A nanobody against a HypC-family hydrogenase chaperone

The starting design is a nanobody modelled against a HypC/HybG/HupF family hydrogenase formation chaperone from Bacteroidia, its three CDR loops and part of its framework resting on a patch of strands and loops. A computational model predicts the interfaces and judges the changes in binding, so neither structures nor outcomes are measured.

Target: MCLSLPGKILSIDDSSELRMAVVDFGGVQREICIEWLPEAGIDDYVLAHVGTALTVLDEKSALESIEALTELSKILEEEEKNNPLSI

Starting nanobody: QVKLQESGGGLVQPGGSLRLSCASSVPISEFYGFGWYRQAPGKQRELVAGIFFTGIPNYADSVKGRFTISRDDAKNTVFLQMNSLTTEDTAVYYCNAMDVEDEPPYLYWGQGTQVTVSS

Predicted starting complex, target first:
């Protein structure tokens, strides 16, 4: 099962047959097909699956998801630091 | 080997309706999705509607509320129901199928069917 991830459109290239976007997934950039999301533009958030954007997300929902993932990462990092038996 | 054949185009008066069909030579379940495009004389080809394997449709703003894309896996066919047609909808309409096995995705195109909206 492939996961769907939220990401921000940084740039769009429609010079070829497919509309392609560079999408930022929390600092990792990937080229994503946005051909079937005609409303998608630069600075929009999309939900990507198998190299293709399935929907445009509202900004609030996207930022909440990104913030939640970021906070979880911090919690896991703190637990690793505070585990004195990890030797 | 993949063949897509559109049908259902023709001449219709403003306010009328047409239903386009796109028949596939292979099971439509093998594709990531299907799209309908159109090209009017002197203009670039544009997306009208798409439908992903999930069944989720997307529409160009110019056709929202008037056009409906659908699929029937048993008939191996994708449809475009076009209502409340205007002269602005006159174009050749093409269906395509999206395959994502390779990167970037590949589109298989039909031959096109003419839709003419004229009083």
């Amino acid at each position: 099962m492939c996961l769907s991830l939220p990401g921000k459109i940084l740039s769009i290239d429609d010079s070829s047959e497919l509309r392609m976007a560079v999408v930022d997934f929390g600092g990792v950039q990937r080229e994503i097909c946005i051909e079937w999301l005609p409303e998608a533009g630069i600075d929009d958030y999309v939900l990507a699956h198998v190299g293709t954007a399935l929907t445009v997300l509202d900004e609030k929902s996207a930022l909440e998801s990104i913030e939640a993932l970021t906070e979880l990462s911090k919690i896991l990092e703190e637990e690793e630091k505070n585990n004195p038996l990890s030797i | 080997q993949v063949k897509l054949q559109e049908s259902g185009g023709g001449l219709v008066q403003p306010g009328g309706s047409l239903r386009l069909s796109c028949a596939s030579s292979v099971p439509i379940s093998e594709f990531y999705g299907f799209g309908w495009y159109r090209q009017a004389p002197g203009k670039q080809r544009e997306l009208v509607a798409g439908i992903f394997f999930t069944g989720i449709p997307n529409y160009a703003d110019s056709v929202k509320g008037r056009f409906t894309i659908s699929r029937d896996d048993a008939k191996n066919t994708v449809f475009l129901q076009m209502n409340s047609l205007t002269t602005e909808d006159t174009a050749v309409y093409y269906c395509n199928a999206m395959d994502v096995e390779d990167e970037p995705p590949y589109l298989y195109w039909g031959q096109g069917t003419q839709v003419t909206v004229s009083s």

Numbering is sequential along each chain, without antibody conventions. The binder's Tyr37, Leu47, Phe52 and Met98 gather around the target's Trp36, while its Tyr32 and Phe53 meet the target's His49. In CDR3, Pro105 and Leu107 cover the target's Leu18. Each round alters the parent sequence, the best binder so far, and substitutions are discarded unless they improve on it.

Round 1 introduces N58Q in CDR2 and N96K in CDR3. Both asparagines graze the target's Trp36, and Asn58 also brushes its Leu37 and Leu54. Should the binder carry this pair, its predicted affinity will fall sharply. No reliable pose emerges; the longer side chains, one of them charged, may fit poorly beside the indole.

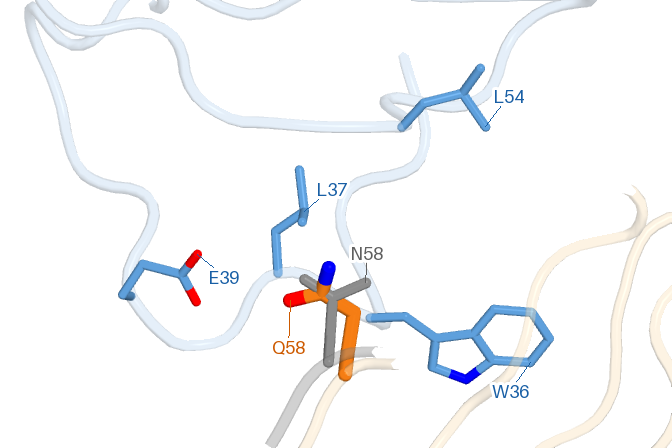
N58Q near target Trp36, Leu37 and Leu54, with the old side chain gray, the new one orange and the target blue. These views use one predicted model apiece and draw its polar contacts as dashes; the text follows the consensus of the predictions, so the two can differ.

Round 2 combines Y32Q, N96F and L107Y. Tyr32, in CDR1, hydrogen-bonds to the side chain and backbone of the target's His49 and lies against its Thr52 and Leu54. Asn96 skims target Trp36, and Leu107 contacts target Leu18. In this variant, predicted recognition is much poorer than in the parent sequence. Its placement is uncertain. Glutamine can hydrogen-bond but lacks tyrosine's broad ring, one possible cause among the three changes.

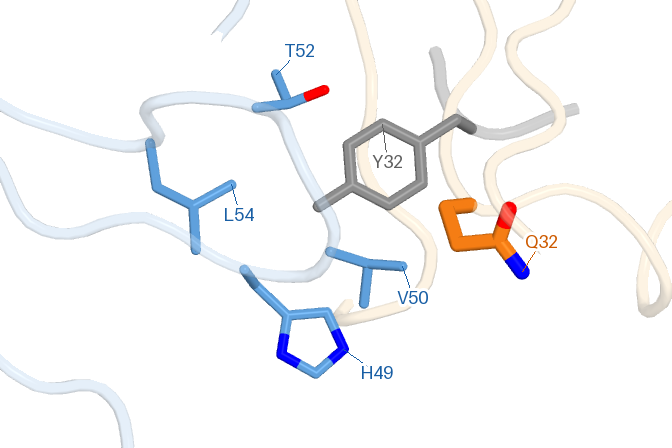
Y32Q with target His49, Thr52 and Leu54.

Round 3 makes G33F, F52I and M98Y. All three original residues touch the target's Trp36, Gly33 only faintly, and Phe52 also reaches its Leu54. The substitutions greatly reduce predicted affinity. The model settles on no complex, perhaps because adding two rings and removing another distorts the surface that receives the tryptophan.

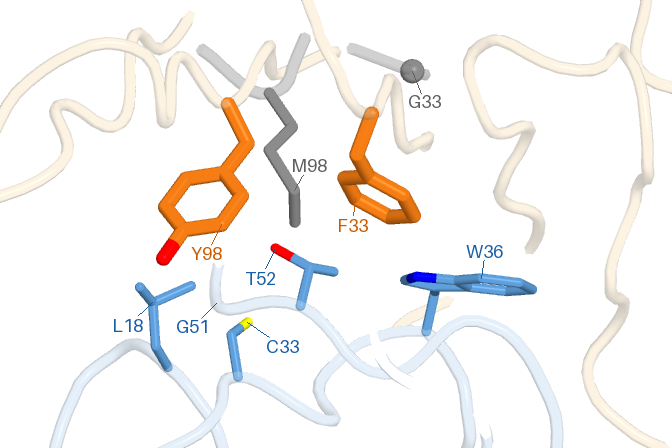
M98Y and G33F with target Cys33, Trp36 and Thr52.

Round 4 pairs F53A with L107I, replacing side chains that rest on the target's His49 and Leu18, respectively. With both in place, affinity is expected to drop steeply. The pose is unresolved. Alanine removes an aromatic partner for the histidine and isoleucine branches closer to the backbone, so either could loosen the fit.

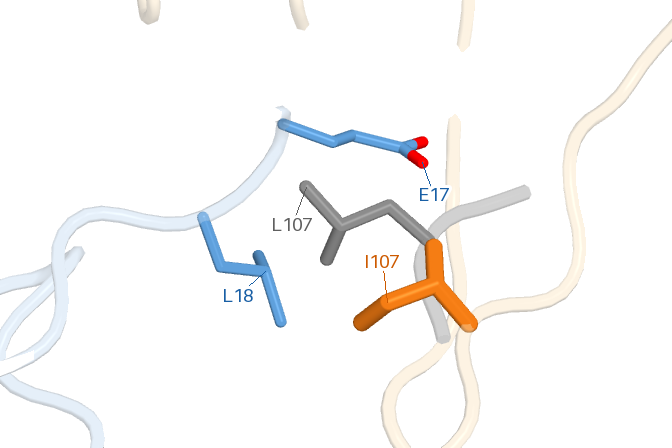
L107I beside target Glu17 and Leu18.

Round 5 brings G50T, N58M and P104F. Gly50 and Asn58 lie at the edge of the target's Trp36, and Pro104 lightly touches its Leu18 and Met20. Modelled recognition is poorer than in the parent sequence. No dependable pose is found. Each replacement is larger, and these light contacts may leave less room than they suggest.

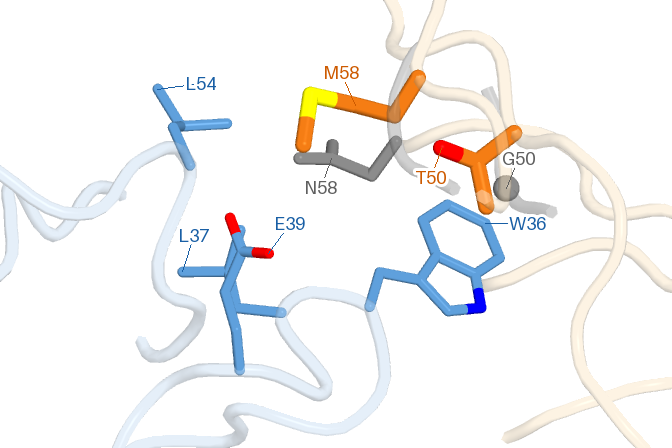
N58M and G50T near target Trp36, Leu37 and Leu54.

Round 6 applies G33L and G50H to two glycines that just reach the target's Trp36. The pair markedly reduces predicted affinity. The binder cannot be placed with confidence. Having no side chain, glycine may leave space for the indole or permit a backbone shape that larger residues resist.

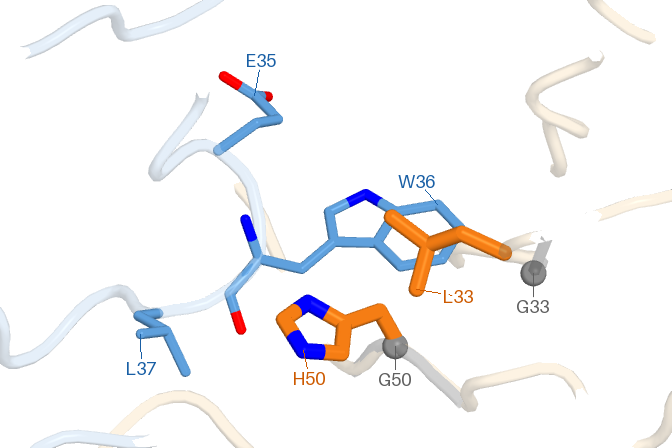
G33L and G50H laid onto the parent pose, with target Glu35, Trp36 and Leu37.

Round 7 introduces F31L, T54N and D99E, one in each CDR, at positions with no lasting target contact. Should the binder carry all three, its predicted affinity will rise, and this variant becomes the parent sequence. Leu31 and Glu99 still make no steady contact, while the binder's Asn54 grazes the target's Leu54. Elsewhere, Phe52 gains contact with target Thr52, and Asn58 settles against target Leu37 and hydrogen-bonds to the backbone of target Leu54. CDR2 seems to sit better, although no single substitution can be credited.

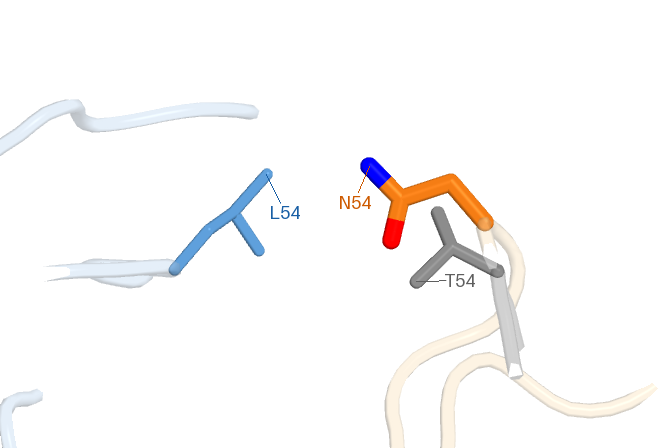
T54N in the binder beside Leu54 of the target.

Round 8 tests N58W and P105L. Asn58 holds those newly formed contacts, and Pro105 lies against the target's Leu18 and Cys33. In this variant, predicted recognition is far poorer than in the parent sequence. No clear binding mode remains. Tryptophan removes the amide suited to bonding with the target's backbone, and leucine may relax a loop that proline stiffens.

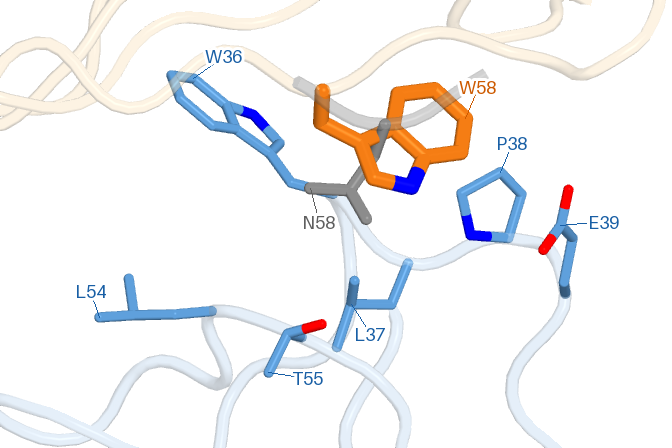
N58W among target Trp36, Leu37, Pro38 and Leu54.

Round 9 joins Y32R to G33L, altering the tyrosine bonded to the target's His49 and the glycine beside its Trp36. These substitutions strongly reduce predicted affinity. The complex is poorly defined. Flexible, charged arginine may be a weak substitute for the ring, but G33L also featured in an earlier loss and could be responsible.

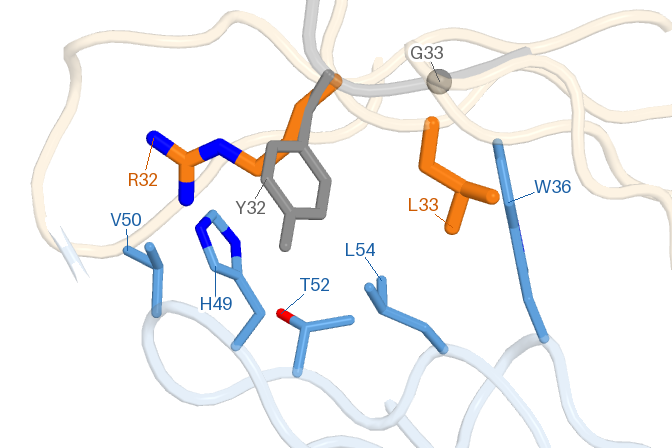
Y32R and G33L laid onto the parent pose, with target Trp36, His49 and Thr52.

Round 10 makes F52I and M98V. Both original side chains press on the target's Trp36, and Phe52 also spans its Thr52 and Leu54. If the binder carries this pair, its computed affinity will fall a long way. No trustworthy pose results. Both replacements are hydrophobic but shorter and β-branched, suggesting that reach and shape matter here.

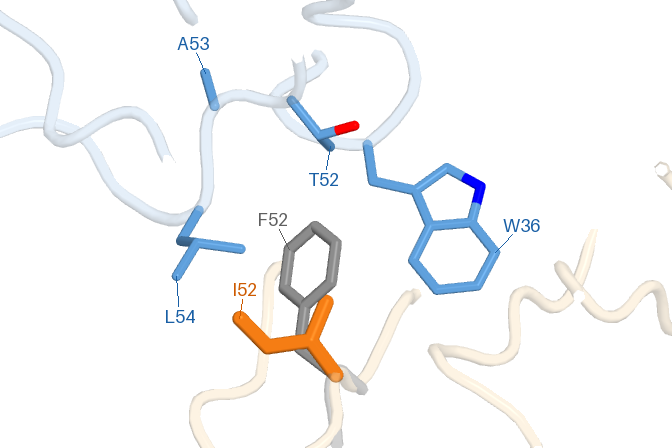
F52I laid onto the parent pose, with target Trp36, Thr52 and Leu54.

Round 11 introduces F34N and P57I. Phe34, in CDR1, skims the target's Trp36, while Pro57, in CDR2, has no persistent contact. Predicted recognition is improved over the parent sequence, and both substitutions are carried forward. Asn34 still only skims the tryptophan, and Ile57 gains no partner. The binder's Pro104 now rests on target Met20, while its Asn58 loses close contact with target Leu37. These small shifts do not clearly explain the gain.

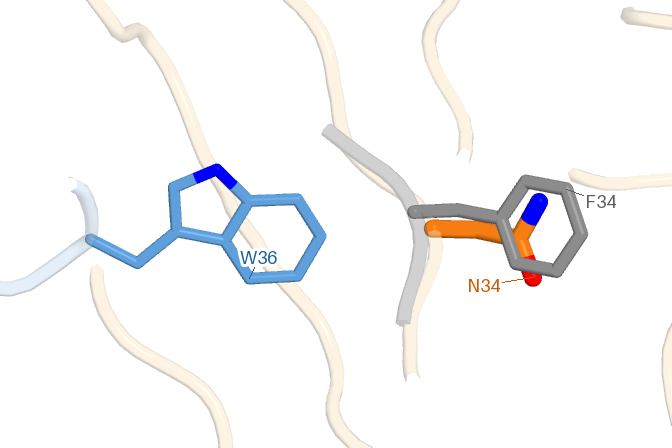
F34N beside target Trp36.

Round 12 combines F52L, N58L and N96V. Phe52 covers the target's Trp36, Thr52 and Leu54, Asn58 bonds to the backbone of that leucine, and Asn96 brushes the tryptophan. The set greatly reduces predicted affinity. The model offers no firm placement. Aliphatic side chains supply neither a flat ring nor a hydrogen bond, which may account for the loss.

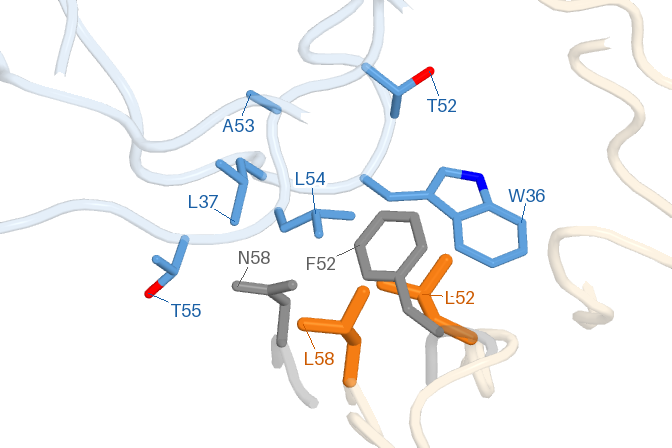
F52L and N58L with target Trp36, Thr52 and Leu54.

Round 13 tries F52I and N58D at two of the same sites, together with V100R, which replaces a valine lying against the target's Val50. Should the binder carry these, its expected affinity will drop sharply. The pose is again uncertain. Besides the lost ring, aspartate cannot donate a hydrogen bond as asparagine can, and arginine brings charge to a nonpolar contact; any of these could contribute.

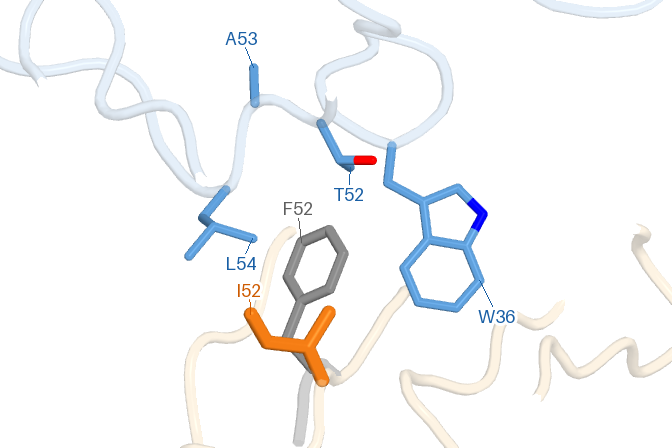
F52I laid onto the parent pose near target Trp36, Thr52, Ala53 and Leu54.

Round 14 makes N34K, G35M and P105L. Asn34 and Gly35 lightly touch the target's Trp36, and Pro105 meets its Leu18 and Cys33. In this variant, modelled recognition is much poorer than in the parent sequence. No convincing complex forms in the model. Long side chains may crowd the tryptophan, or CDR3 may lose its shape without the proline.

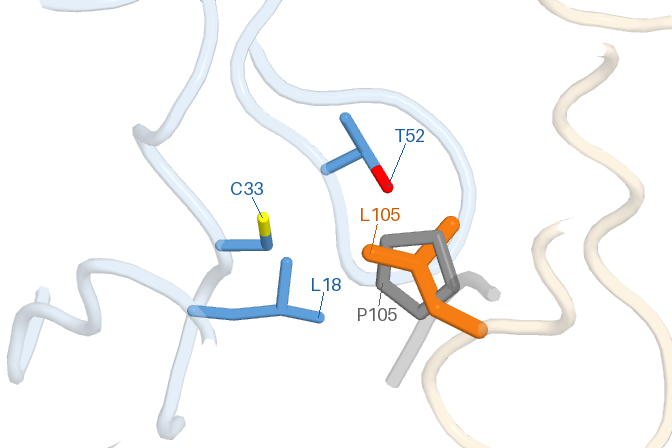
P105L with target Leu18, Cys33 and Thr52.

Round 15 brings Y32H, G33S and F53S, changing both rings that meet the target's His49 and a glycine near its Trp36. The substitutions severely reduce predicted affinity. No pose can be trusted. Smaller, more polar residues at 32 and 53 plausibly leave the target's histidine with too little cover.

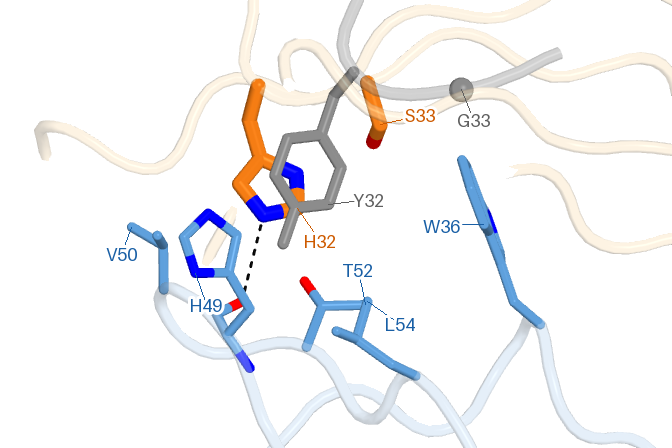
Y32H and G33S with target Trp36, His49 and Thr52.

Round 16 introduces N34T, F52Y and L107K. Asn34 grazes the target's Trp36, Phe52 lies across its Trp36, Thr52 and Leu54, and Leu107 touches its Leu18. With all three, predicted affinity will fall steeply. The arrangement is unresolved. A charged lysine against the target's leucine, or an added hydroxyl in a nonpolar contact, could be costly.

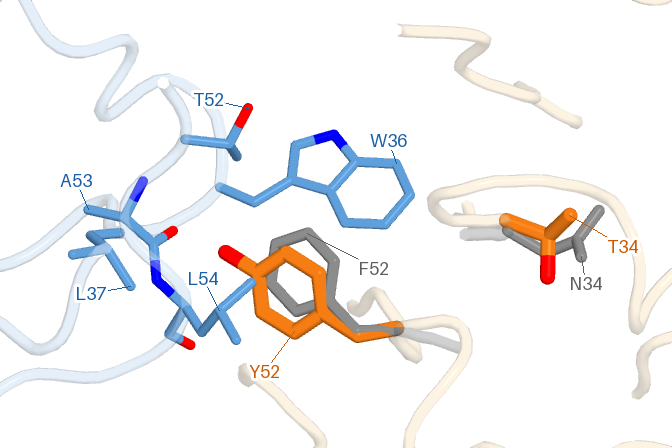
F52Y and N34T laid onto the parent pose, with target Trp36, Thr52 and Leu54.

Round 17 combines Y32N, F52Y and Y59I. Tyr32 bonds to the target's His49, Phe52 covers its Trp36, Thr52 and Leu54, and Tyr59 just reaches its Pro38. Predicted recognition is far poorer than in the parent sequence. The binder's Tyr52 keeps the ring contacts and adds a hydrogen bond to the backbone of target Ala53, while Met98 gains contact with target Thr52. Asn32 bonds to that threonine but gives up His49, and Ile59 has no steady partner. The binder's Asp61 and Pro104 also lose contact with target Glu39 and Leu18, respectively. The new bonds apparently cannot repay these losses.

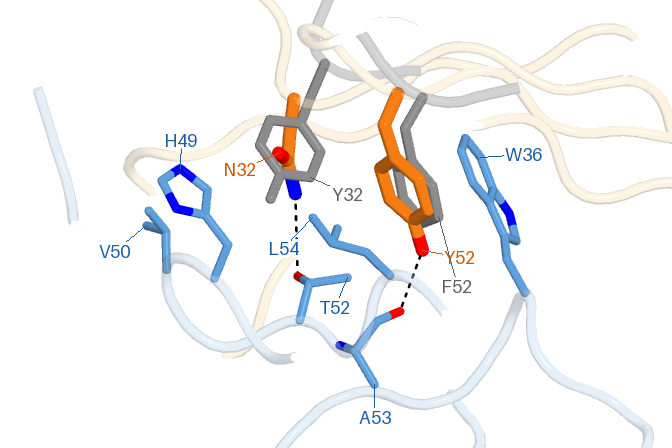
F52Y and Y32N with target Trp36, His49, Thr52 and Ala53.

The best design is the round 11 variant, carrying F31L, F34N, T54N, P57I and D99E. Its interface is modelled with confidence, and its predicted binding is far better than that of the starting design.

Best nanobody: QVKLQESGGGLVQPGGSLRLSCASSVPISELYGNGWYRQAPGKQRELVAGIFFNGIINYADSVKGRFTISRDDAKNTVFLQMNSLTTEDTAVYYCNAMEVEDEPPYLYWGQGTQVTVSS

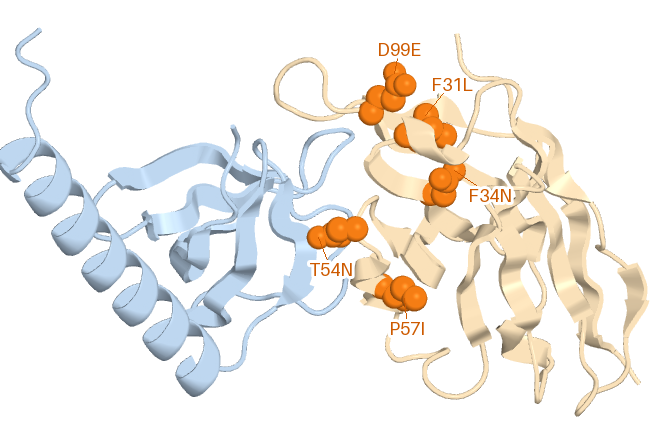
The final complex, with the target pale blue, the binder pale orange and the substituted side chains as orange spheres.

The predictions favor a close, largely hydrophobic fit around the target's Trp36, supplied by the binder's Leu47, Phe52 and Met98, with Tyr37 hydrogen-bonding to target Glu35 and Trp36. At the target's His49 they favor aromatic partners, a hydrogen-bonding tyrosine at binder position 32 and phenylalanine at 53. A small amide at binder position 58 suits the backbone of target Leu54. In CDR3, nonpolar Val100 meets target Val50, Glu103 bonds to the backbone of target Gly51, and Pro104, Pro105 and Leu107 cover the patch formed by target Leu18, Met20 and Cys33.

Because every round changes several residues, these preferences are inferences. The predictions disfavor enlarging binder glycines 33, 35 and 50 or Asn96 beside the target's tryptophan, removing the contacting rings, and adding charge at nonpolar contacts. They favor keeping that core intact and varying nearby loop positions that touch the target lightly or not at all.